Substitutions in a minibinder against ribosomal silencing factor RsfS

The target was ribosomal silencing factor RsfS from Oscillospiraceae.

Target sequence: MACENKTVNIIFQVLDSKKAKDIEVLDVRGLTTLADYFIIATGGSDRQVQALCDHVEEELEKQDVFPVNKEGYRSGEWVLLGYDDAIVHIFQQEPRDFYDLARIWKDAVSVDMSDIAVQ

Starting binder sequence: GLSESDLSPEQLALIDENARYGAQLLIFFAYMQANPGRDPEELARAFARISDDPEELYEKFRRFLAAQ

Modelled complex:
């Protein structure tokens, strides 16, 4: 168990198994009221960003967990997929570099997910 | 670092009443705090482009800026 939040672990495992790049899990509790965690990942194309989003949703639906919002899916440049405890950010590389969310929340604890990583 | 305590009561209300864009409004605020030399209108346009409805999100950003 790499993270105490089960939903976060499922999201990470889906993204990792589907070859998302540079997956980061940030514990943002005490830094923002948006969520407990941000999960940030990169897809290689608009189609892969959309597919990564679809896979996360499909797996969480099996757990009876549904998003509270989804934005940016059509362009596939930055998809924001919000759940109660976690927000998933799936970027293409250029938008990831421009918005640089990890720098904005650099005070967040980066959660070590290596125990459950398959890549 | 980022401080959500710097949000005005009007800005908090806009975030709370906006079920669709509340997260984007708060991320936009955080980005502005981290980049004080950038033009907020330019950033609002850049951030609005990531929405499935860019004109609607841009108008929310403009209201948010006016509520400071």
């Amino acid at each position: 168990m790499a993270c105490e939040n089960k939903t976060v672990n499922i999201i990470f495992q889906v993204l990792d198994s589907k070859k998302a790049k540079d997956i980061e899990v940030l514990d943002v509790r005490g830094l923002t009221t948006l969520a407990d965690y941000f999960i940030i990942a990169t897809g290689g194309s608009d189609r892969q960003v959309q597919a990564l989003c679809d896979h996360v949703e499909e797996e969480l639906e099996k757990q009876d967990v549904f998003p509270v919002n989804k934005e940016g899916y059509r362009s596939g440049e930055w998809v924001l997929l919000g759940y109660d405890d976690a927000i998933v950010h799936i970027f293409q590389q250029e938008p990831r570099d421009f918005y640089d969310l990890a720098r904005i929340w650099k005070d967040a604890v980066s959660v070590d997910m290596s125990d459950i990583a398959v890549q | 670092g980022l401080s959500e305590s710097d949000l005005s009561p009007e800005q908090l209300a806009l975030i709370d009443e906006n079920a669709r864009y509340g997260a984007q409004l708060l991320i936009f605020f955080a980005y502005m705090q981290a980049n004080p030399g950038r033009d907020p209108e330019e950033l609002a346009r850049a951030f609005a482009r990531i929405s499935d409805d860019p004109e609607e999100l841009y108008e929310k950003f403009r209201r948010f800026l006016a509520a400071q």

All structures and binding effects described here were predicted by computation, and none was measured in a laboratory.

1. Changing the binder's glutamate 4 to glutamine, leucine 26 to arginine and alanine 46 to lysine was predicted to weaken binding relative to the starting design, which remained the reference. Loop residue 4 lost its hydrogen bonds to target Thr32 and Thr33. Arg26, in helix 2, gained one to Thr33, while Lys46, in helix 3, kept alanine's contacts with target Phe98 and Tyr99. No single substitution could be blamed.

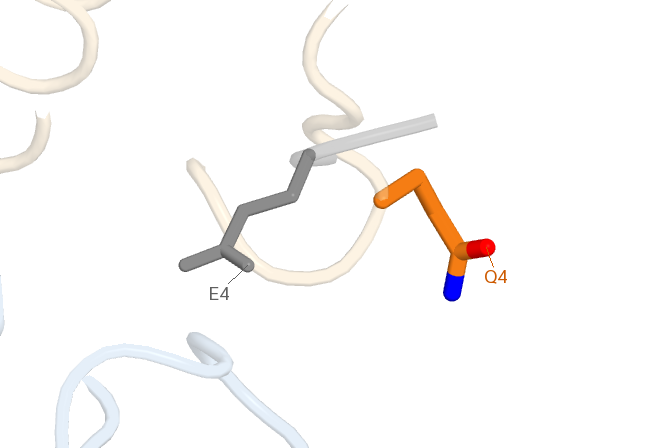
Glutamate 4 to glutamine, with the old side chain gray and the new one orange; target residues, blue in these close-ups, are too distant to appear. Only one of the repeated predictions is pictured each time, with dashes for its possible hydrogen bonds; a bond that most other predictions lack is treated as absent in the text.

2. Glutamate 4 to aspartate with leucine 26 to glutamine left computed binding about level, and neither was kept. Again residue 4 let go of the target and residue 26 hydrogen-bonded to target Thr33. This parallel suggested that the preceding variant had suffered from something else, perhaps its added positive charge.

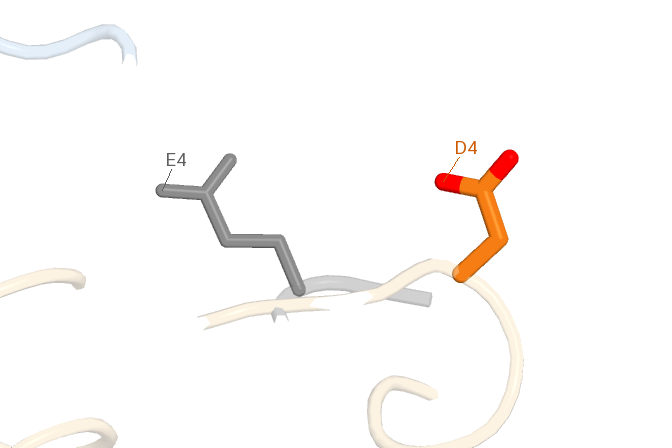
Glutamate 4 to aspartate, with no target residue near enough to draw.

3. With isoleucine 27 changed to leucine and alanine 46 to glutamate, the binder ranked better and became the reference. In helix 2, Leu27 retained target Leu34 and Trp105 but exchanged Trp78 for Phe38 and His89. Glu46 made the same contacts as alanine. Leucine's different branching may have suited this largely aromatic patch, although its effect was not isolated.

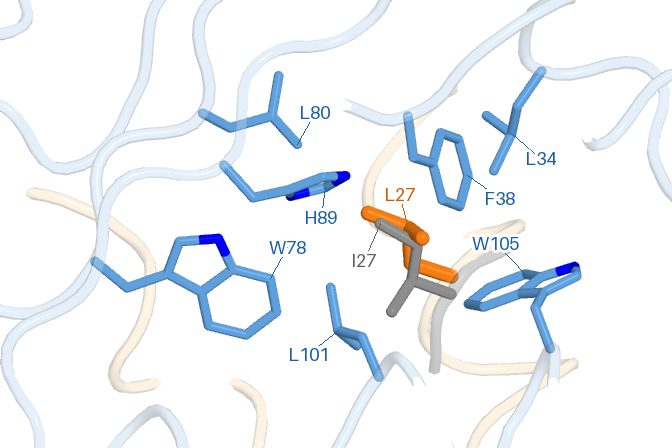
Isoleucine 27 to leucine, among target Leu34, Phe38, Trp78, His89 and Trp105.

4. Leucine 27 to isoleucine, tyrosine 31 to phenylalanine and alanine 34 to asparagine, all in helix 2, made little difference to predicted affinity and were dropped. Ile27 resumed its earlier contacts. Phe31 added target Phe98 to Tyr99 and Ile104, while Asn34 stayed against Ile104 but lost a backbone hydrogen bond to target Arg103. Gains and losses may have cancelled.

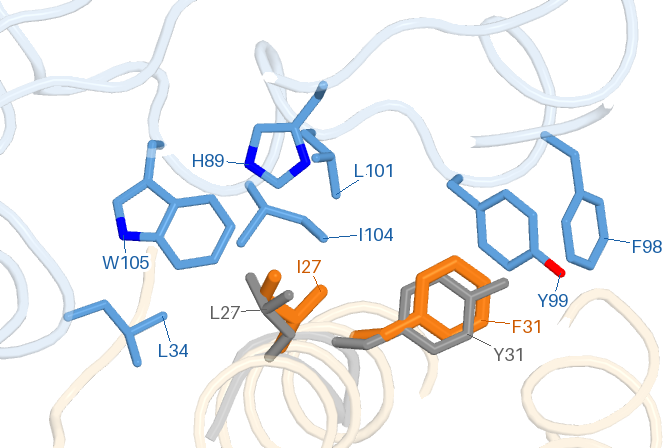
Leucine 27 to isoleucine and tyrosine 31 to phenylalanine, with target Leu34, Phe98, Tyr99, Ile104 and Trp105.

5. Tyrosine 31 to isoleucine ranked about the same as the reference, which stood. The smaller side chain still rested on target Tyr99 but no longer reached Ile104. A hydrophobic residue without a ring apparently sufficed here.

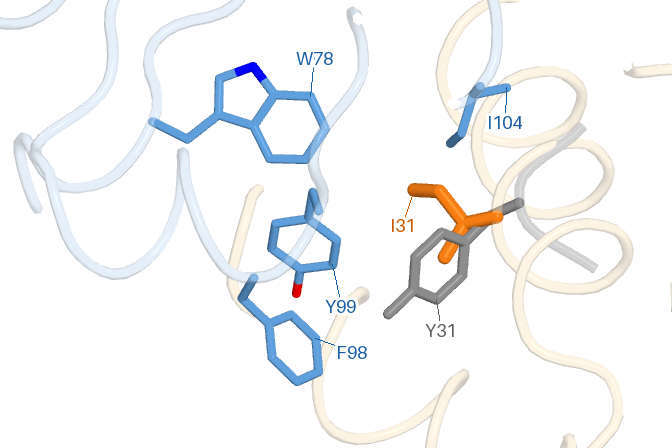
Tyrosine 31 to isoleucine, near target Trp78, Phe98, Tyr99 and Ile104.

6. Asparagine 35 to tyrosine, in the loop after helix 2, was expected to reduce affinity and was discarded. Asparagine had only grazed target Arg103, whereas tyrosine hydrogen-bonded to it. Binder Leu2 lost touch with target Ile104, but the contacts offered no clear explanation for the decline.

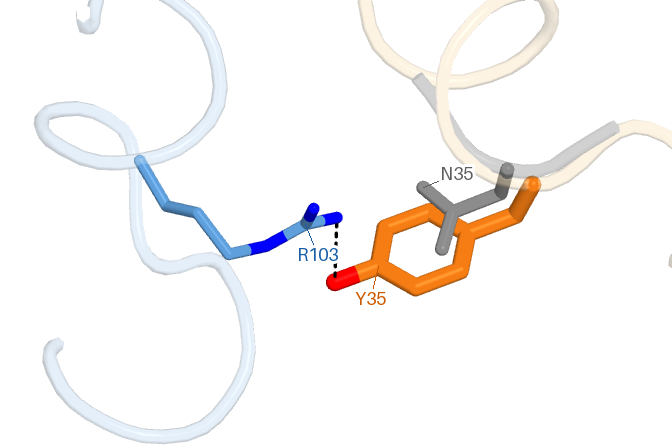
Asparagine 35 to tyrosine, beside target Arg103.

7. When glutamine 24 in helix 2 was changed to arginine, computed binding rose sharply, and the variant became the reference. Glutamine had made only glancing contacts. Arginine formed a salt bridge with target Glu71, hydrogen-bonded to the backbone of Glu71 and Trp78, and lay against Trp78 and Leu80. Binder Arg20 gave up its own bridge to Glu71. Arginine's long stem and charged tip probably suited a site where hydrophobic surface adjoined an acid and backbone carbonyls.

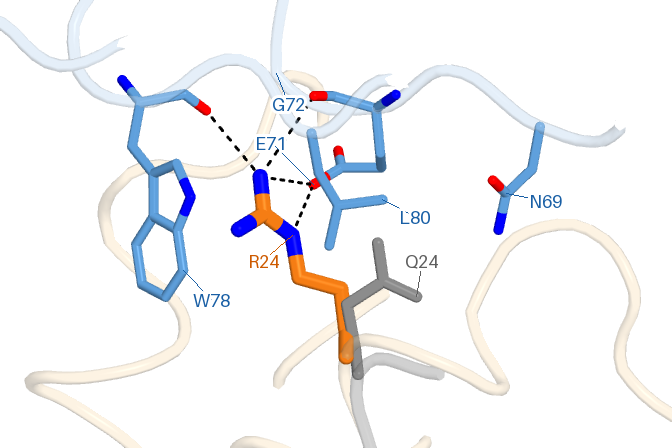
Glutamine 24 to arginine, with target Asn69, Glu71, Trp78 and Leu80.

8. Glutamate 46 to histidine left the binder about as likely to bind, by the model, and was not adopted. Histidine preserved the contact with target Phe98 and the backbone hydrogen bond to Tyr99, and also leaned on Tyr99. A negative charge at this position therefore seemed unnecessary.

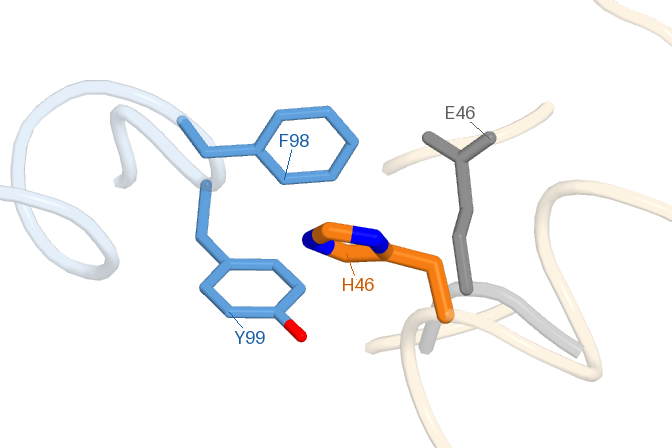
Glutamate 46 to histidine, next to target Phe98 and Tyr99.

9. Alanine 34 to valine, aspartate 52 to phenylalanine and leucine 57 to tyrosine together ranked far worse and were rejected. The complex could no longer be modelled reliably. In the reference, Ala34 had touched target Ile104, Leu57 in helix 4 had scarcely met the target, and loop residue Asp52 had hydrogen-bonded along the target backbone from Glu71 to Ser75. Phenylalanine's ring could not supply such bonds, a plausible but unisolated cause.

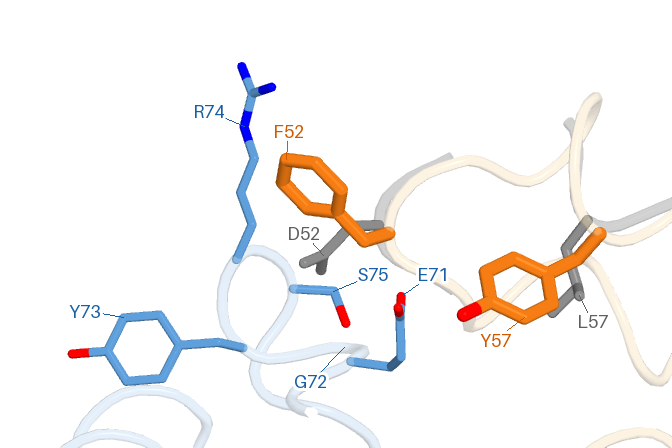
Aspartate 52 to phenylalanine and leucine 57 to tyrosine, with target residues Glu71 through Ser75.

10. Alanine 30 to aspartate, in helix 2, was predicted to bind much more weakly and was set aside. Both side chains sat against target Trp105, but binder Leu2 lost its contact with that tryptophan. Pressing a carboxylate against the indole ring probably cost hydration without providing a compensating partner.

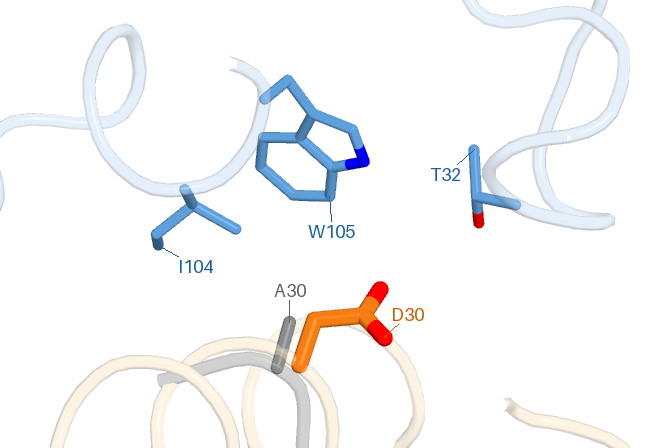
Alanine 30 to aspartate, near target Thr32, Ile104 and Trp105.

11. Computed binding fell steeply with alanine 34 to valine, glutamate 46 to proline and phenylalanine 47 to isoleucine, so the reference held. Val34 lost target Ile104, and Ile47 kept Tyr99 but lost Trp78. Pro46 still met Phe98 and Tyr99, although proline may have strained helix 3. Any of these could have contributed.

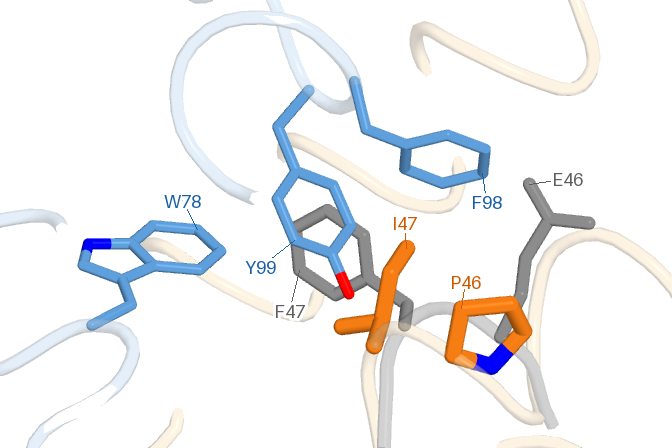
Glutamate 46 to proline and phenylalanine 47 to isoleucine, with target Trp78, Phe98 and Tyr99.

12. Glutamate 4 to phenylalanine, glutamate 17 to serine and alanine 19 to arginine were expected to enhance affinity, and all were carried forward. Phe4 traded hydrogen bonds with target Thr32 and Thr33 for packing against target Leu31 and Trp105. Ser17, in helix 1, made no lasting contact, and loop residue Arg19 kept a backbone hydrogen bond to target Asn69. The new hydrophobic contact may have helped, as may the reduced negative charge against an acidic target.

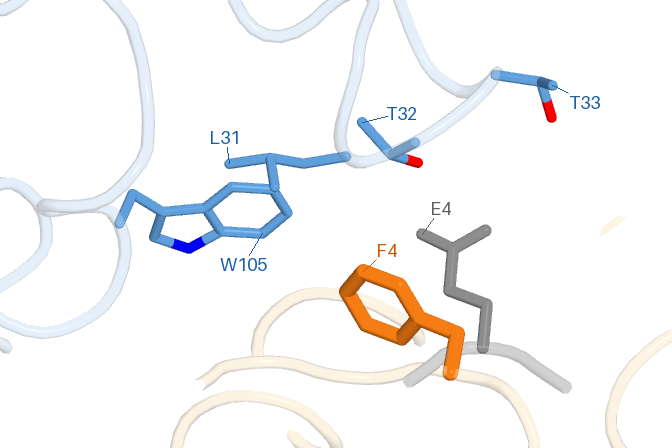
Glutamate 4 to phenylalanine, with target Leu31, Thr32, Thr33 and Trp105.

13. Tyrosine 31 to proline made the binder far less likely to bind, by the model, and was rejected. No dependable arrangement of the complex emerged. Tyrosine had covered target Phe98, Tyr99 and Ile104 and hydrogen-bonded to the Phe98 backbone. Because phenylalanine and isoleucine had been tolerated, disruption of helix 2 seemed a likelier cause than loss of the ring or hydroxyl.

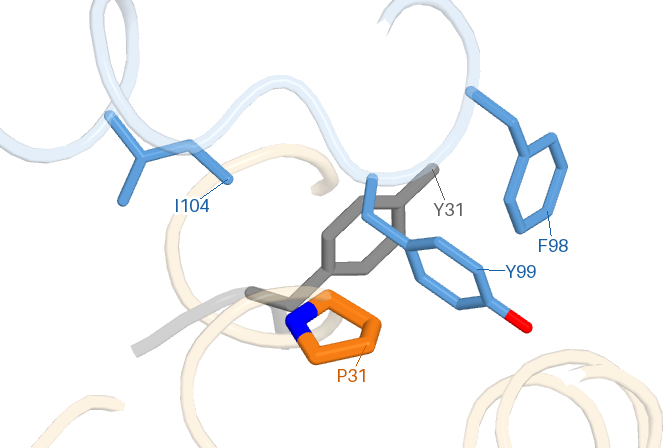
Tyrosine 31 to proline, overlaid on the earlier design's pose, with target Phe98, Tyr99 and Ile104.

14. Arginine 19 to tyrosine with serine 51 to alanine ranked much worse, leaving the reference in place. Binder residues 19 and 20 both lost their backbone hydrogen bonds to target Asn69. Ala51, in the loop after helix 3, lacked the hydroxyl with which serine had bonded to target Glu71. Either loss could have loosened this polar part of the interface.

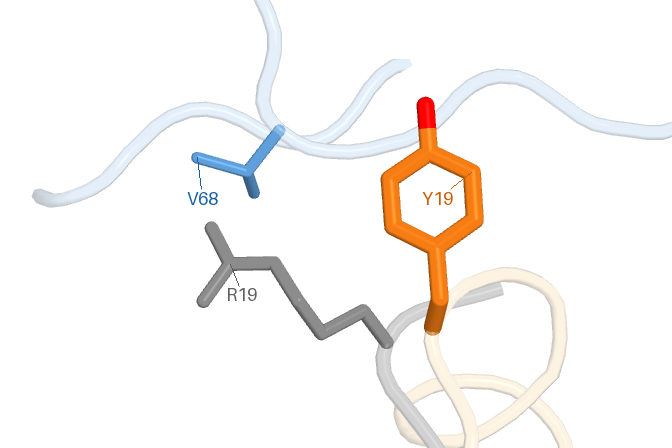
Arginine 19 to tyrosine, near target Val68.

15. Arginine 24 to alanine with aspartate 52 to lysine brought a large drop in predicted affinity and was discarded. The model found no convincing placement for the binder. The pair removed both the salt bridge to target Glu71 and the carboxylate that had faced the target backbone from Gly72 to Arg74. Relieving the like-charge approach of Asp52 to Glu71 evidently did not compensate.

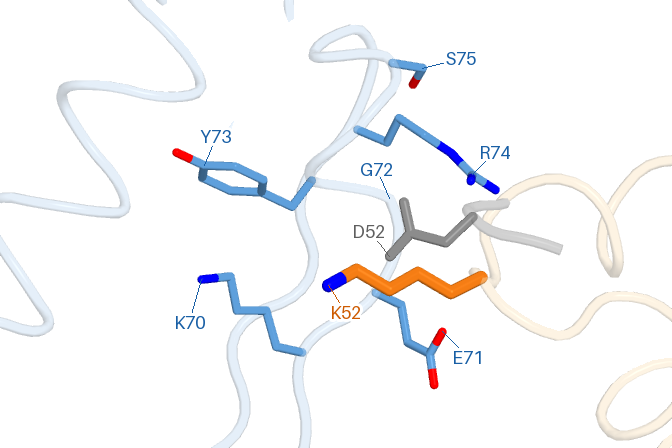
Aspartate 52 to lysine, beside target residues Lys70 through Ser75.

16. Computed binding hardly moved with arginine 19 to proline and arginine 49 to glutamate, and neither was retained. Pro19 preserved the backbone hydrogen bond to target Asn69, which needed no arginine side chain. Glu49, in helix 3, lost a salt bridge to target Glu77, suggesting that this bridge contributed little.

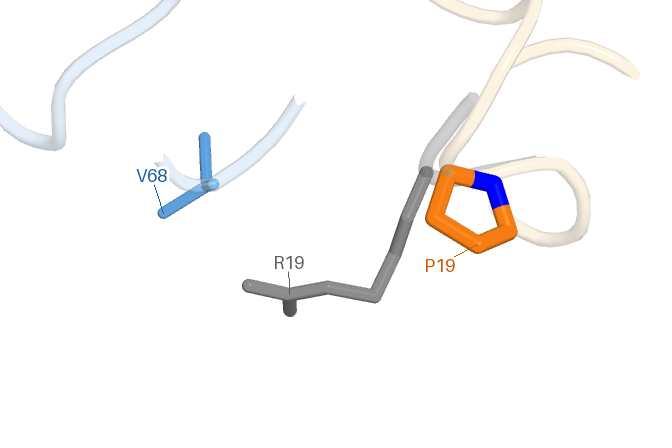
Arginine 19 to proline, near target Val68.

17. Leucine 2 to tyrosine, in the N-terminal loop, was predicted to bind more weakly and was not kept. Tyrosine stayed on target Trp105 and added a hydrogen bond to Thr32, but binder Phe4 lost its contact with Trp105. The two binder rings may have competed for the same surface.

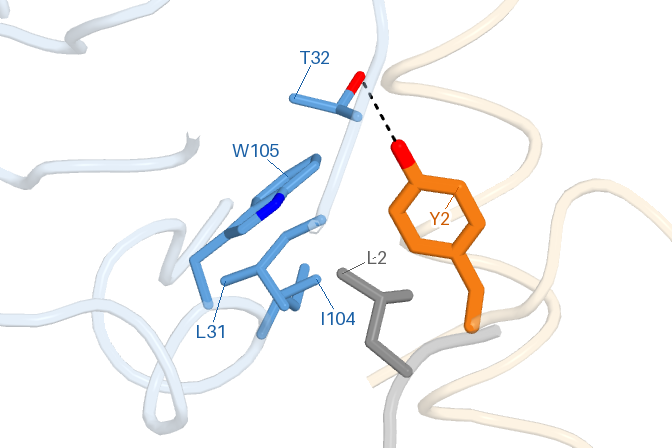
Leucine 2 to tyrosine, with target Leu31, Thr32, Ile104 and Trp105.

The best design was variant 12, which ranked far better than the start and had a confidently predicted interface. It carried Phe4, Ser17, Arg19, Arg24, Leu27 and Glu46.

Final binder sequence: GLSFSDLSPEQLALIDSNRRYGARLLLFFAYMQANPGRDPEELAREFARISDDPEELYEKFRRFLAAQ

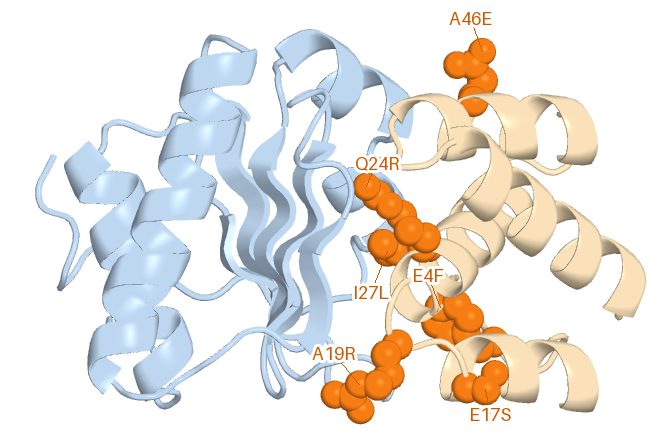
The final complex, with the target pale blue, the binder pale orange and the side chains that differ from the start shown as orange spheres.

The predictions favored a binder that combined a polar anchor with broad hydrophobic cover. The clearest preference was for arginine at binder position 24, paired with target Glu71. Nearby, the favored designs kept Ser51 bonded to Glu71, Asp52 against the backbone of the following target loop, and the backbone of residue 19 bonded to target Asn69, although these were tested only in combinations.

Around target Trp105, the model favored nonpolar binder residues: leucine at 2, probably phenylalanine at 4, leucine or isoleucine at 27, and alanine at 30. Binder Phe47 and Ile50 covered target Trp78 and Tyr99, while position 31 accepted tyrosine, phenylalanine or isoleucine. Position 46 tolerated histidine in place of glutamate, and the salt bridge from 49 appeared dispensable.

The predictions disfavored aspartate at binder position 30, proline at 31, and tyrosine at 2 or 35, despite the hydrogen bonds those tyrosines added. Valine at 34 and replacements for Asp52 also warranted caution, having appeared only in combinations that ranked far worse.